Student: The only aromatic residue at this site is a phenylalanine in a loop, amid helices and strands. It belongs to a DUF3768 domain-containing protein from an unclassified Novosphingobium, and the starting design is a 65-residue minibinder.

Target: MRPRRSNRKLRPTQQHRRPSRLRNLVRGDGGCSQQWNEIIMTDHGTATCNEVPRAEAIARLNDQLRKTGMGGTIVITQNVLRISGFDAVTLAAALANYDEFDSDNDPHGERDFGDLTLFGHNLLFKIDYYDSRMEFGSDDPADAEATQRVLTVLLSSDW

Starting binder: PPIPLGKLRLDEDGKPYYLVRVLRRDGGSLSTIVKEYKLSNVSDEEFNEALKQIVEENPDVDVIL

Structure prediction before any mutation:
């Protein structure tokens, strides 16, 4: 059975993201500005009408790490490294090409978890967000400068 | 050419290298970095071989790239 969600115990931000009460969906404002539409996705972070939804902003950072190895840290478990036929270049290509996200395995749209068959085994990857000291989870996973992003590759049996 | 899973670094002479760290897995506690390996100017094949050797030398570790 493959996991269908990120480990929420490692995501500190759901409780720290203030669901600000400035969300006021009011129609009919004249200035292009501060419309109810612009406020929907923001608590503090935006003053623009066209900002990317928060989950997608997080997902793009996760994509960068998964596809390029940049923007975070990659950890490979011992059991994956010991697979007969393990090859780091093959693994990198499989991660970079992975696109099988759907509402079952990626319900929050962050693209932070997936599973793939490689080297004759079921592998998983997951991305966890830590604060800059690696002591707690990140307060804002959409803020790359405040987040230590860690992608771990493990066997499904290690889960 | 960089390996996507590792961060390419340059030494003082501009020559490429990777750092590979091993993390000891302790029962129930946060793991600590035990060793660091510098892999200078390695091919993809040499990188893979180095990872296998590192795992053989270090029981019960995960590898950080």
């Amino acid at each position: 059975m493959r996991p269908r969600r990120s480990n929420r115990k490692l995501r500190p931000t759901q409780q720290h993201r203030r669901p600000s009460r400035l969300r006021n969906l009011v129609r009919g404002d004249g200035g292009c500005s501060q419309q109810w539409n612009e406020i929907i996705m923001t608590d503090h972070g935006t003053a623009t009408c066209n900002e990317v939804p928060r989950a997608e902003a997080i997902a793009r950072l996760n994509d960068q790490l998964r596809k390029t190895g940049m923007g975070g840290t990659i950890v490979i478990t011992q059991n994956v490294l010991r697979i007969s036929g393990f090859d780091a270049v093959t693994l990198a290509a499989a991660l970079a090409n992975y696109d099988e996200f759907d509402s079952d395995n990626d319900p929050h749209g962050e693209r932070d978890f997936g599973d793939l068959t490689l080297f004759g085994h079921n592998l998983l990857f997951k991305i966890d967000y830590y604060d800059s000291r690696m002591e707690f989870g990140s307060d804002d996973p959409a803020d790359a400068e405040a987040t230590q992003r860690v992608l771990t590759v493990l066997l499904s049996s290690d889960w | 050419p960089p390996i996507p899973l590792g961060k390419l670094r340059l030494d003082e002479d501009g020559k490429p290298y990777y750092l590979v760290r091993v993390l000891r897995r302790d029962g129930g506690s946060l793991s600590t970095i035990v060793k660091e390996y510098k892999l200078s100017n390695v091919s993809d094949e040499e990188f893979n071989e180095a990872l296998k050797q590192i795992v053989e030398e270090n029981p019960d570790v995960d590898v950080i790239l």

Tutor: Every structure and binding outcome here is computed, with no measured affinity behind it. Residues numbered above 65 are the target's, and the rest are the binder's unless I say otherwise. Initially, the binder's N-terminal loop lies against Ile74, Ala88, Leu91 and Ala92, its helix meets Leu81 and Asp87, and its last strand pairs with Ile74 and Ile76.

Student: If L5F and D60G were made, would binding suffer?

Tutor: No, predicted binding improves greatly. Phe5 occupies the same hydrophobic patch as leucine, touching Ile74, Ala88, Leu91 and Ala92, and its larger ring may fill it better. In another loop, Asp60 only grazes Gln78, whereas Gly60 forms a backbone hydrogen bond to it. Gly6 and Lys7 gain hydrogen bonds too. Either substitution could be responsible, and both enter the baseline.

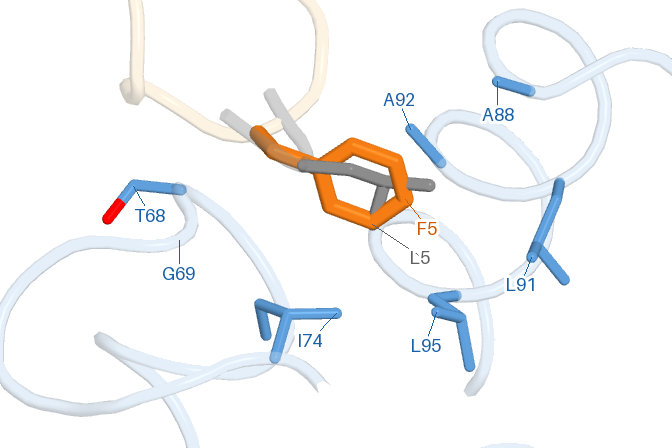
L5F among target residues including Ile74, Ala88, Leu91 and Ala92, with the old side chain gray, the new one orange and the target's residues blue. Here and below, any dashes link polar atoms that lie close in one sampled model; some don't hold up in repeat predictions, and the text doesn't count them.

Student: How would N58H and G60Q change engagement with the target?

Tutor: They weaken it sharply in the model. His58 loses asparagine's faint contact with Gln78, and Gln60 loses the backbone bond to it. Glycine may permit a loop shape that larger residues resist.

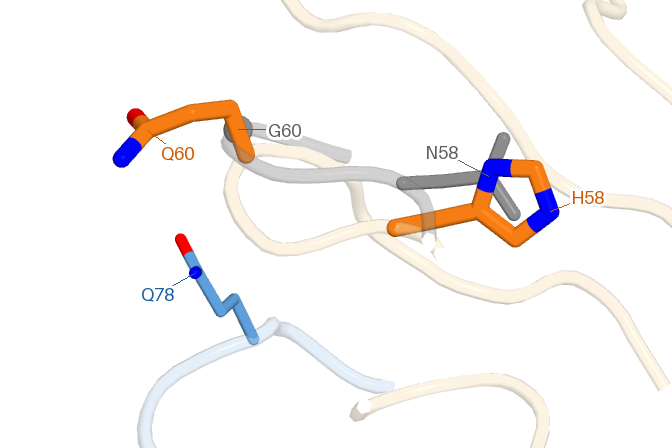
G60Q and N58H beside the target's Gln78.

Student: Estimate whether N58A with D62E improves, impairs or maintains binding.

Tutor: It likely impairs it badly. Ala58 remains marginal. On the last strand, Asp62 packs against Thr77 and hydrogen-bonds to Gln78's backbone; Glu62 touches Val75 and Thr77 but misses that bond. The charge is unchanged, so the extra length may be the trouble.

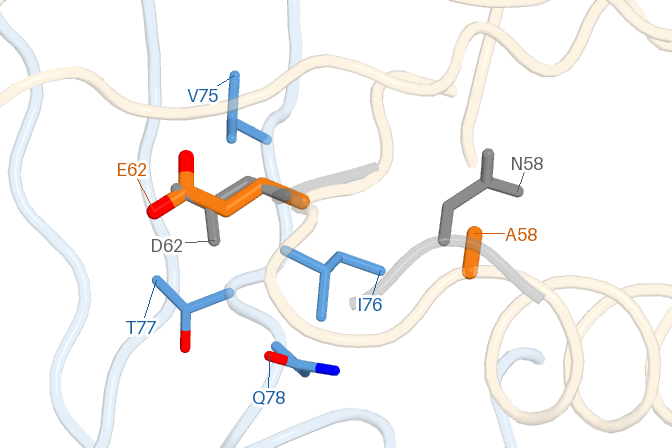
D62E and N58A with the target's Val75, Ile76, Thr77 and Gln78.

Student: Would N48R and I64M tighten or loosen the grip?

Tutor: Loosen it considerably, the prediction says. In the helix, Asn48 hydrogen-bonds to Asp87 and Ala88's backbone. Arg48 trades those bonds for a salt bridge with Asp87 and contact with Val89, while Met64 rests on Thr73 and Val75, which isoleucine hardly reaches. But the binder shifts, and Pro4, Gly6 and Val55 lose contacts, which may outweigh the gains.

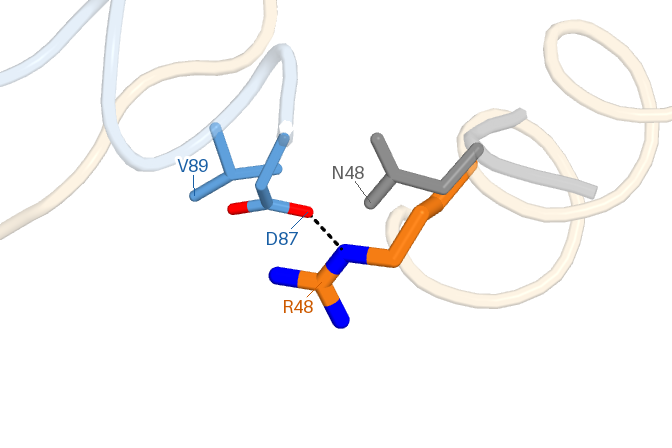
N48R near the target's Asp87 and Val89, with the old binder laid onto the new pose.

Student: How would you describe the impact of F5L, K52E and V63A?

Tutor: Strongly negative, most likely. Leu5 touches Ala88, Val89 and Ala92 but loses the ring's contacts with Ile74 and Leu91. Position 52 has no steady partner either way, and Ala63 keeps valine's contacts. That suggests the ring matters, though three changes blur the cause.

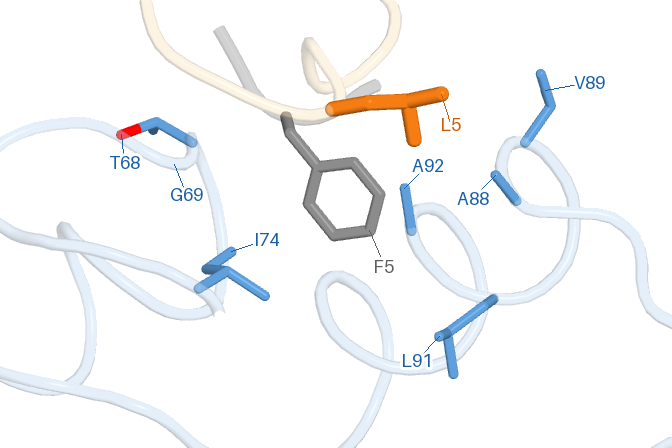
F5L with the target's Ile74, Ala88, Val89, Leu91 and Ala92.

Student: True or false: a variant with L51E, K52S and V63F would outperform the baseline.

Tutor: False, it is predicted to fall far short, with no reliable binding arrangement. Baseline Leu51 and Val63 both lean on Leu81, while Lys52 has no steady contact. A charge and a bulky ring could each disturb that hydrophobic cluster.

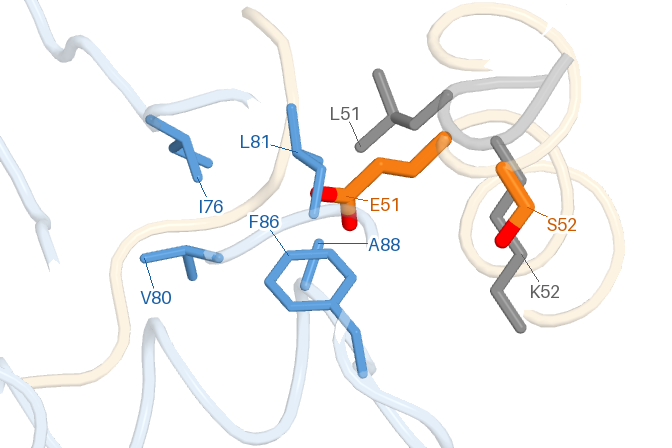
L51E and K52S near the target's Leu81, Phe86 and Ala88, with the variant laid onto the earlier design's pose.

Student: Would binding suffer with K7S and L65Q?

Tutor: Yes, computed binding suffers heavily. Lys7 hydrogen-bonds to the backbones of Gly69 and Gly72, which serine is probably too short to reach. Gln65 loses leucine's backbone pairing with Ile74, and the binder moves.

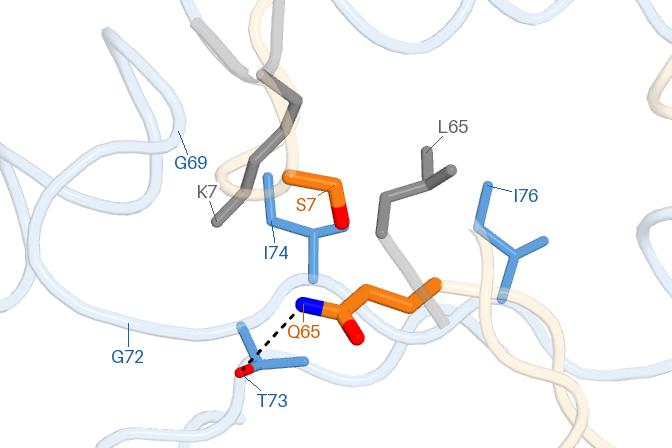
L65Q and K7S with the target's Gly69, Gly72, Thr73 and Ile74.

Student: How would G6A and V34R change engagement?

Tutor: They are predicted to weaken it. Ala6 loses glycine's backbone bond with Thr68, and the pose shifts, perhaps because the loop is less flexible. Strand position 34 makes no steady target contact as valine or arginine.

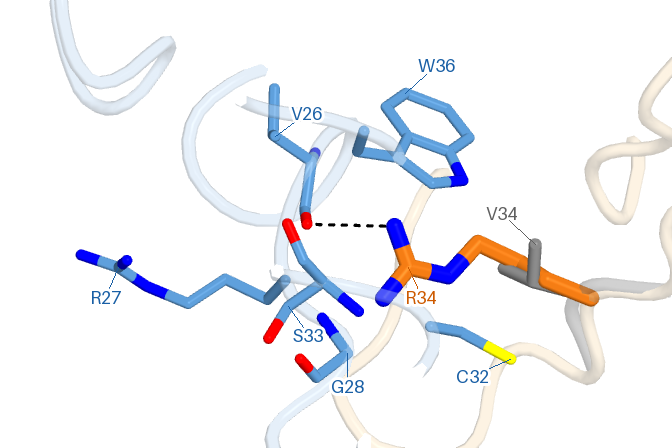
V34R and the target's Val26, Arg27, Cys32 and Trp36, with the old binder laid onto the new pose.

Student: Do you estimate that P4D with N48D improves, impairs or maintains binding?

Tutor: It likely impairs it severely, and the model cannot place the binder with confidence. Pro4 normally sits on the nonpolar Val89 and Ala92, a poor setting for a charge. Asp48 would also put a negative charge beside Asp87, where asparagine forms a hydrogen bond.

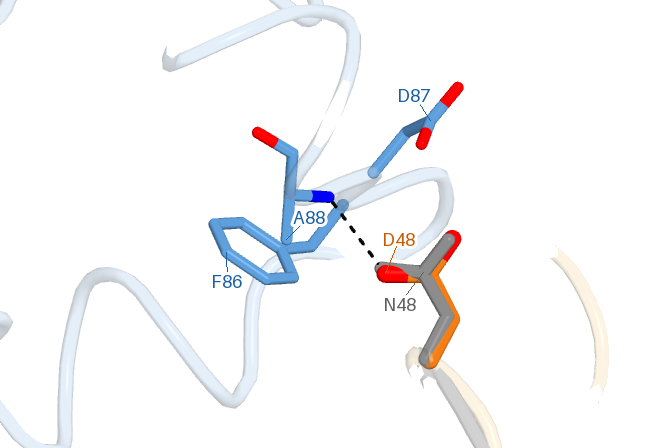
N48D beside the target's Phe86, Asp87 and Ala88.

Student: Would I64F and L65H tighten or loosen the grip?

Tutor: Loosen it markedly, as modelled. Phe64 goes from isoleucine's glancing contacts to pairing with Ile76 and touching Gln78 and Leu81. His65 touches Thr73 but no longer pairs with Ile74. The strand seems to slip out of register, and Lys7 loses both hydrogen bonds.

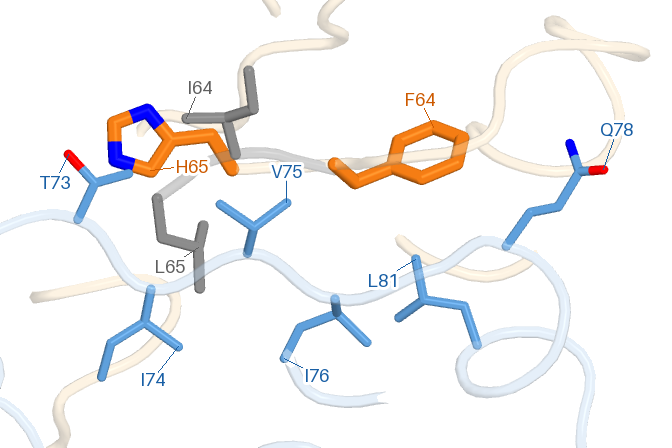
I64F and L65H with the target's Thr73, Ile74, Ile76, Gln78 and Leu81.

Student: What is the impact of G27S with N48T?

Tutor: Positive, most likely. Loop position 27 stays clear of the target. Thr48 gives up asparagine's contacts with Asp87 but keeps the bond to Ala88's backbone and settles against Phe86. The pose adjusts, bringing Lys52 onto that ring too. Threonine offers a hydroxyl and a methyl, which plausibly suits this mixed surface. Both substitutions join the baseline.

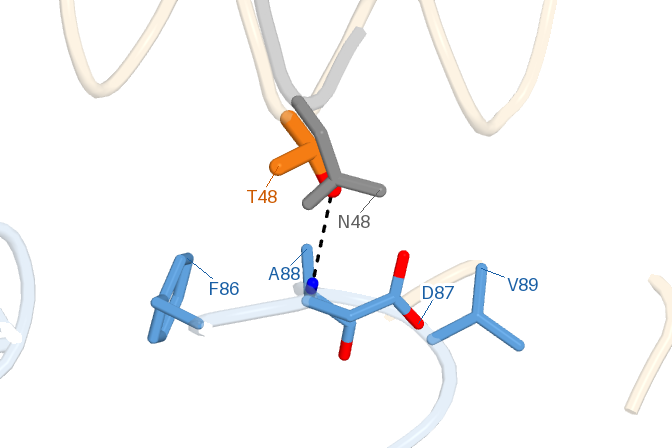
N48T with the target's Phe86, Asp87, Ala88 and Val89.

Student: True or false: adding R25A, S31R and D44A would outperform that baseline.

Tutor: True, according to the prediction. Ser31 has no steady partner, but Arg31 extends from its loop to lie on Met134 and form a salt bridge with Glu135. Ala25 sheds most of arginine's fleeting contacts, and Ala44 in the helix largely withdraws from Val89. Phe5 also gains Leu95, and Lys7 gains Met70, though Gly6 loses its bond. The salt bridge is an appealing but unproven explanation, and all three carry forward.

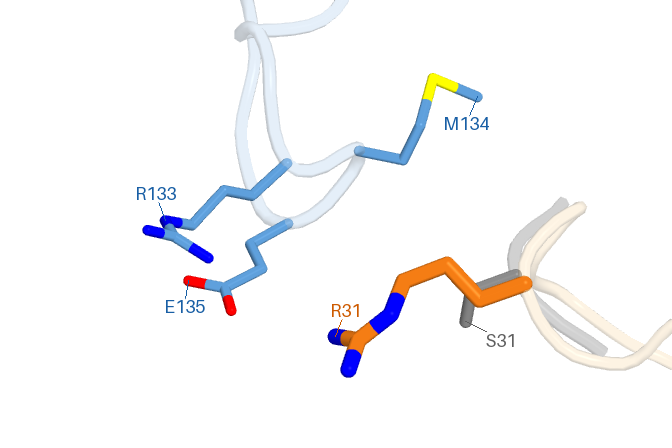
S31R beside the target's Arg133, Met134 and Glu135.

Student: If G28E and T48N were made, would binding suffer?

Tutor: Yes, it is expected to suffer. Loop position 28 has no steady contact before or after. Asn48 keeps the Ala88 bond but swaps Phe86 for Asp87, and Leu51 loses Leu81. This supports threonine at 48, although G28E may contribute.

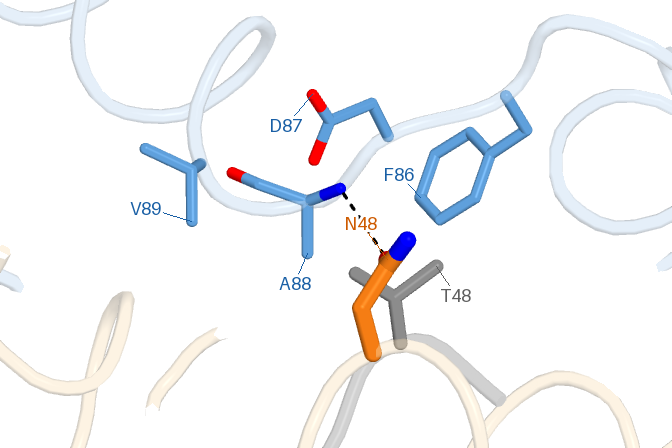
T48N with the target's Phe86, Asp87, Ala88 and Val89.

Student: How would K7I and L65H alter engagement?

Tutor: They weaken it drastically in the prediction, leaving no trustworthy pose. Isoleucine lacks the amino group lysine offers to Gly69 and Gly72, and histidine may again unsettle the pairing of position 65 with Ile74.

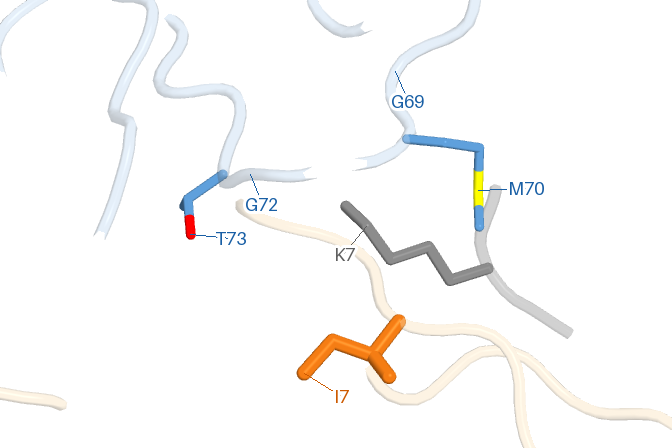
K7I near the target's Gly69, Met70 and Gly72, with the variant laid onto the earlier design's pose.

Student: What is your estimate for P4A with K52R?

Tutor: They likely impair binding greatly, and the binder's placement becomes uncertain. Baseline Pro4 rests on Ala88 and Val89, and Lys52 on Phe86. Losing proline's rigidity may matter, but those contacts don't readily explain so large a drop from such mild substitutions.

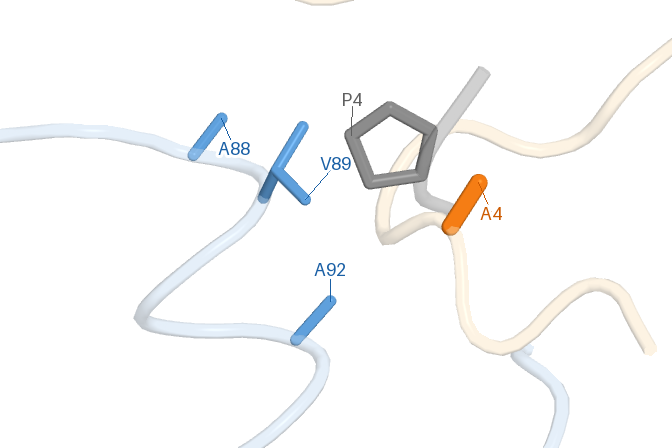
P4A with the target's Ala88, Val89 and Ala92.

Student: Would F5Y and V61A tighten or loosen the grip?

Tutor: Loosen it, by the model's account. Tyr5 keeps Ile74, Ala92 and Leu95, adds Thr68 and Gly69, and hydrogen-bonds to Arg66's backbone. Yet it leaves Leu91, and Lys7 loses Gly69 and Met70. The hydroxyl may pull the ring from its seat. Strand position 61 only brushes Gln78 either way.

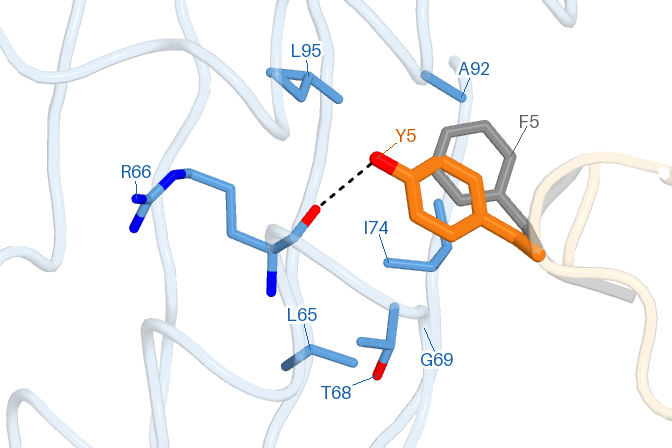
F5Y with the target's Arg66, Thr68, Gly69, Ile74, Ala92 and Leu95.

Student: How would you describe the impact of T48H, P59Y and I64S?

Tutor: Very negative, most likely, with no dependable complex predicted. Histidine may fit poorly where Thr48 meets Phe86 and Ala88. Pro59 and Ile64 scarcely touch the target, but could help shape the loop and strand that do.

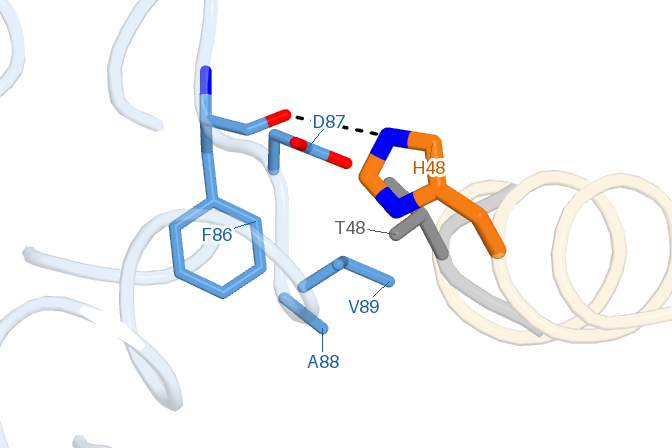
T48H beside the target's Phe86, Asp87, Ala88 and Val89.

Student: True or false: a variant with R31G, T48N and V61T would outperform the baseline.

Tutor: False, it is predicted to underperform by a wide margin. Gly31 loses Met134 and Glu135, Asn48 again exchanges Phe86 for Asp87, and Thr61 remains peripheral. The pose also shifts. This drop exceeds the earlier one involving T48N, which is consistent with Arg31 helping.

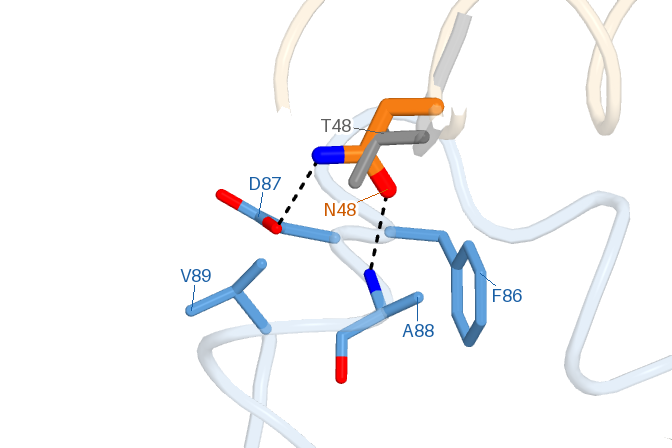
T48N among the target's Phe86, Asp87, Ala88 and Val89.

Student: Which design comes out best overall?

Tutor: The one carrying L5F, R25A, G27S, S31R, D44A, N48T and D60G. It has a confidently modelled interface and far better predicted binding than the start.

Final binder: PPIPFGKLRLDEDGKPYYLVRVLRADSGSLRTIVKEYKLSNVSAEEFTEALKQIVEENPGVDVIL

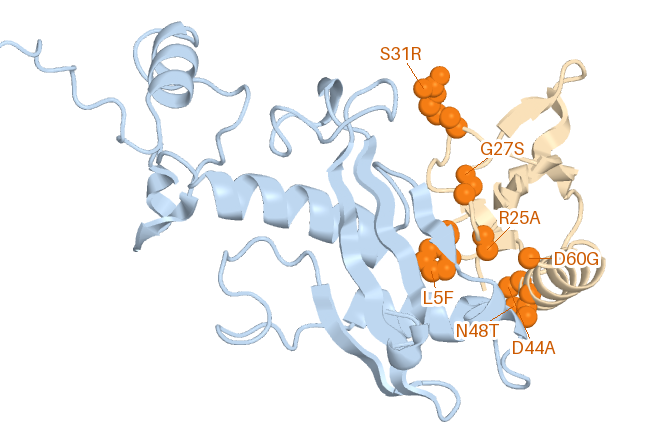
The whole final complex, with the target pale blue, the binder pale orange and the side chains that differ from the start as orange spheres.

Student: So what does this target want from a binder?

Tutor: The predictions favor a nonpolar ring at position 5 against Ile74, Leu91, Ala92 and Leu95, flanked by rigid Pro4 and by Lys7 reaching the target's loop backbone. In the helix, they favor small, polar Thr48 beside Phe86 and Ala88, Lys52 on Phe86, and aliphatic Leu51 and Val55 over Leu81. Gly60 and short, acidic Asp62 bond to Gln78, while Val63 and Leu65 pair with the target's strand. Leu30 covers Met134 and Val150, and positively charged Arg31 meets Glu135.

Since the substitutions come in groups, each individual preference is an inference. The predictions argue against acids at 4, 48 or 51, shortening Lys7, adding a hydroxyl to Phe5, enlarging 60 or 62, and putting bulky or polar replacements at 63 to 65. A new contact seems to count for little when it displaces the existing ones.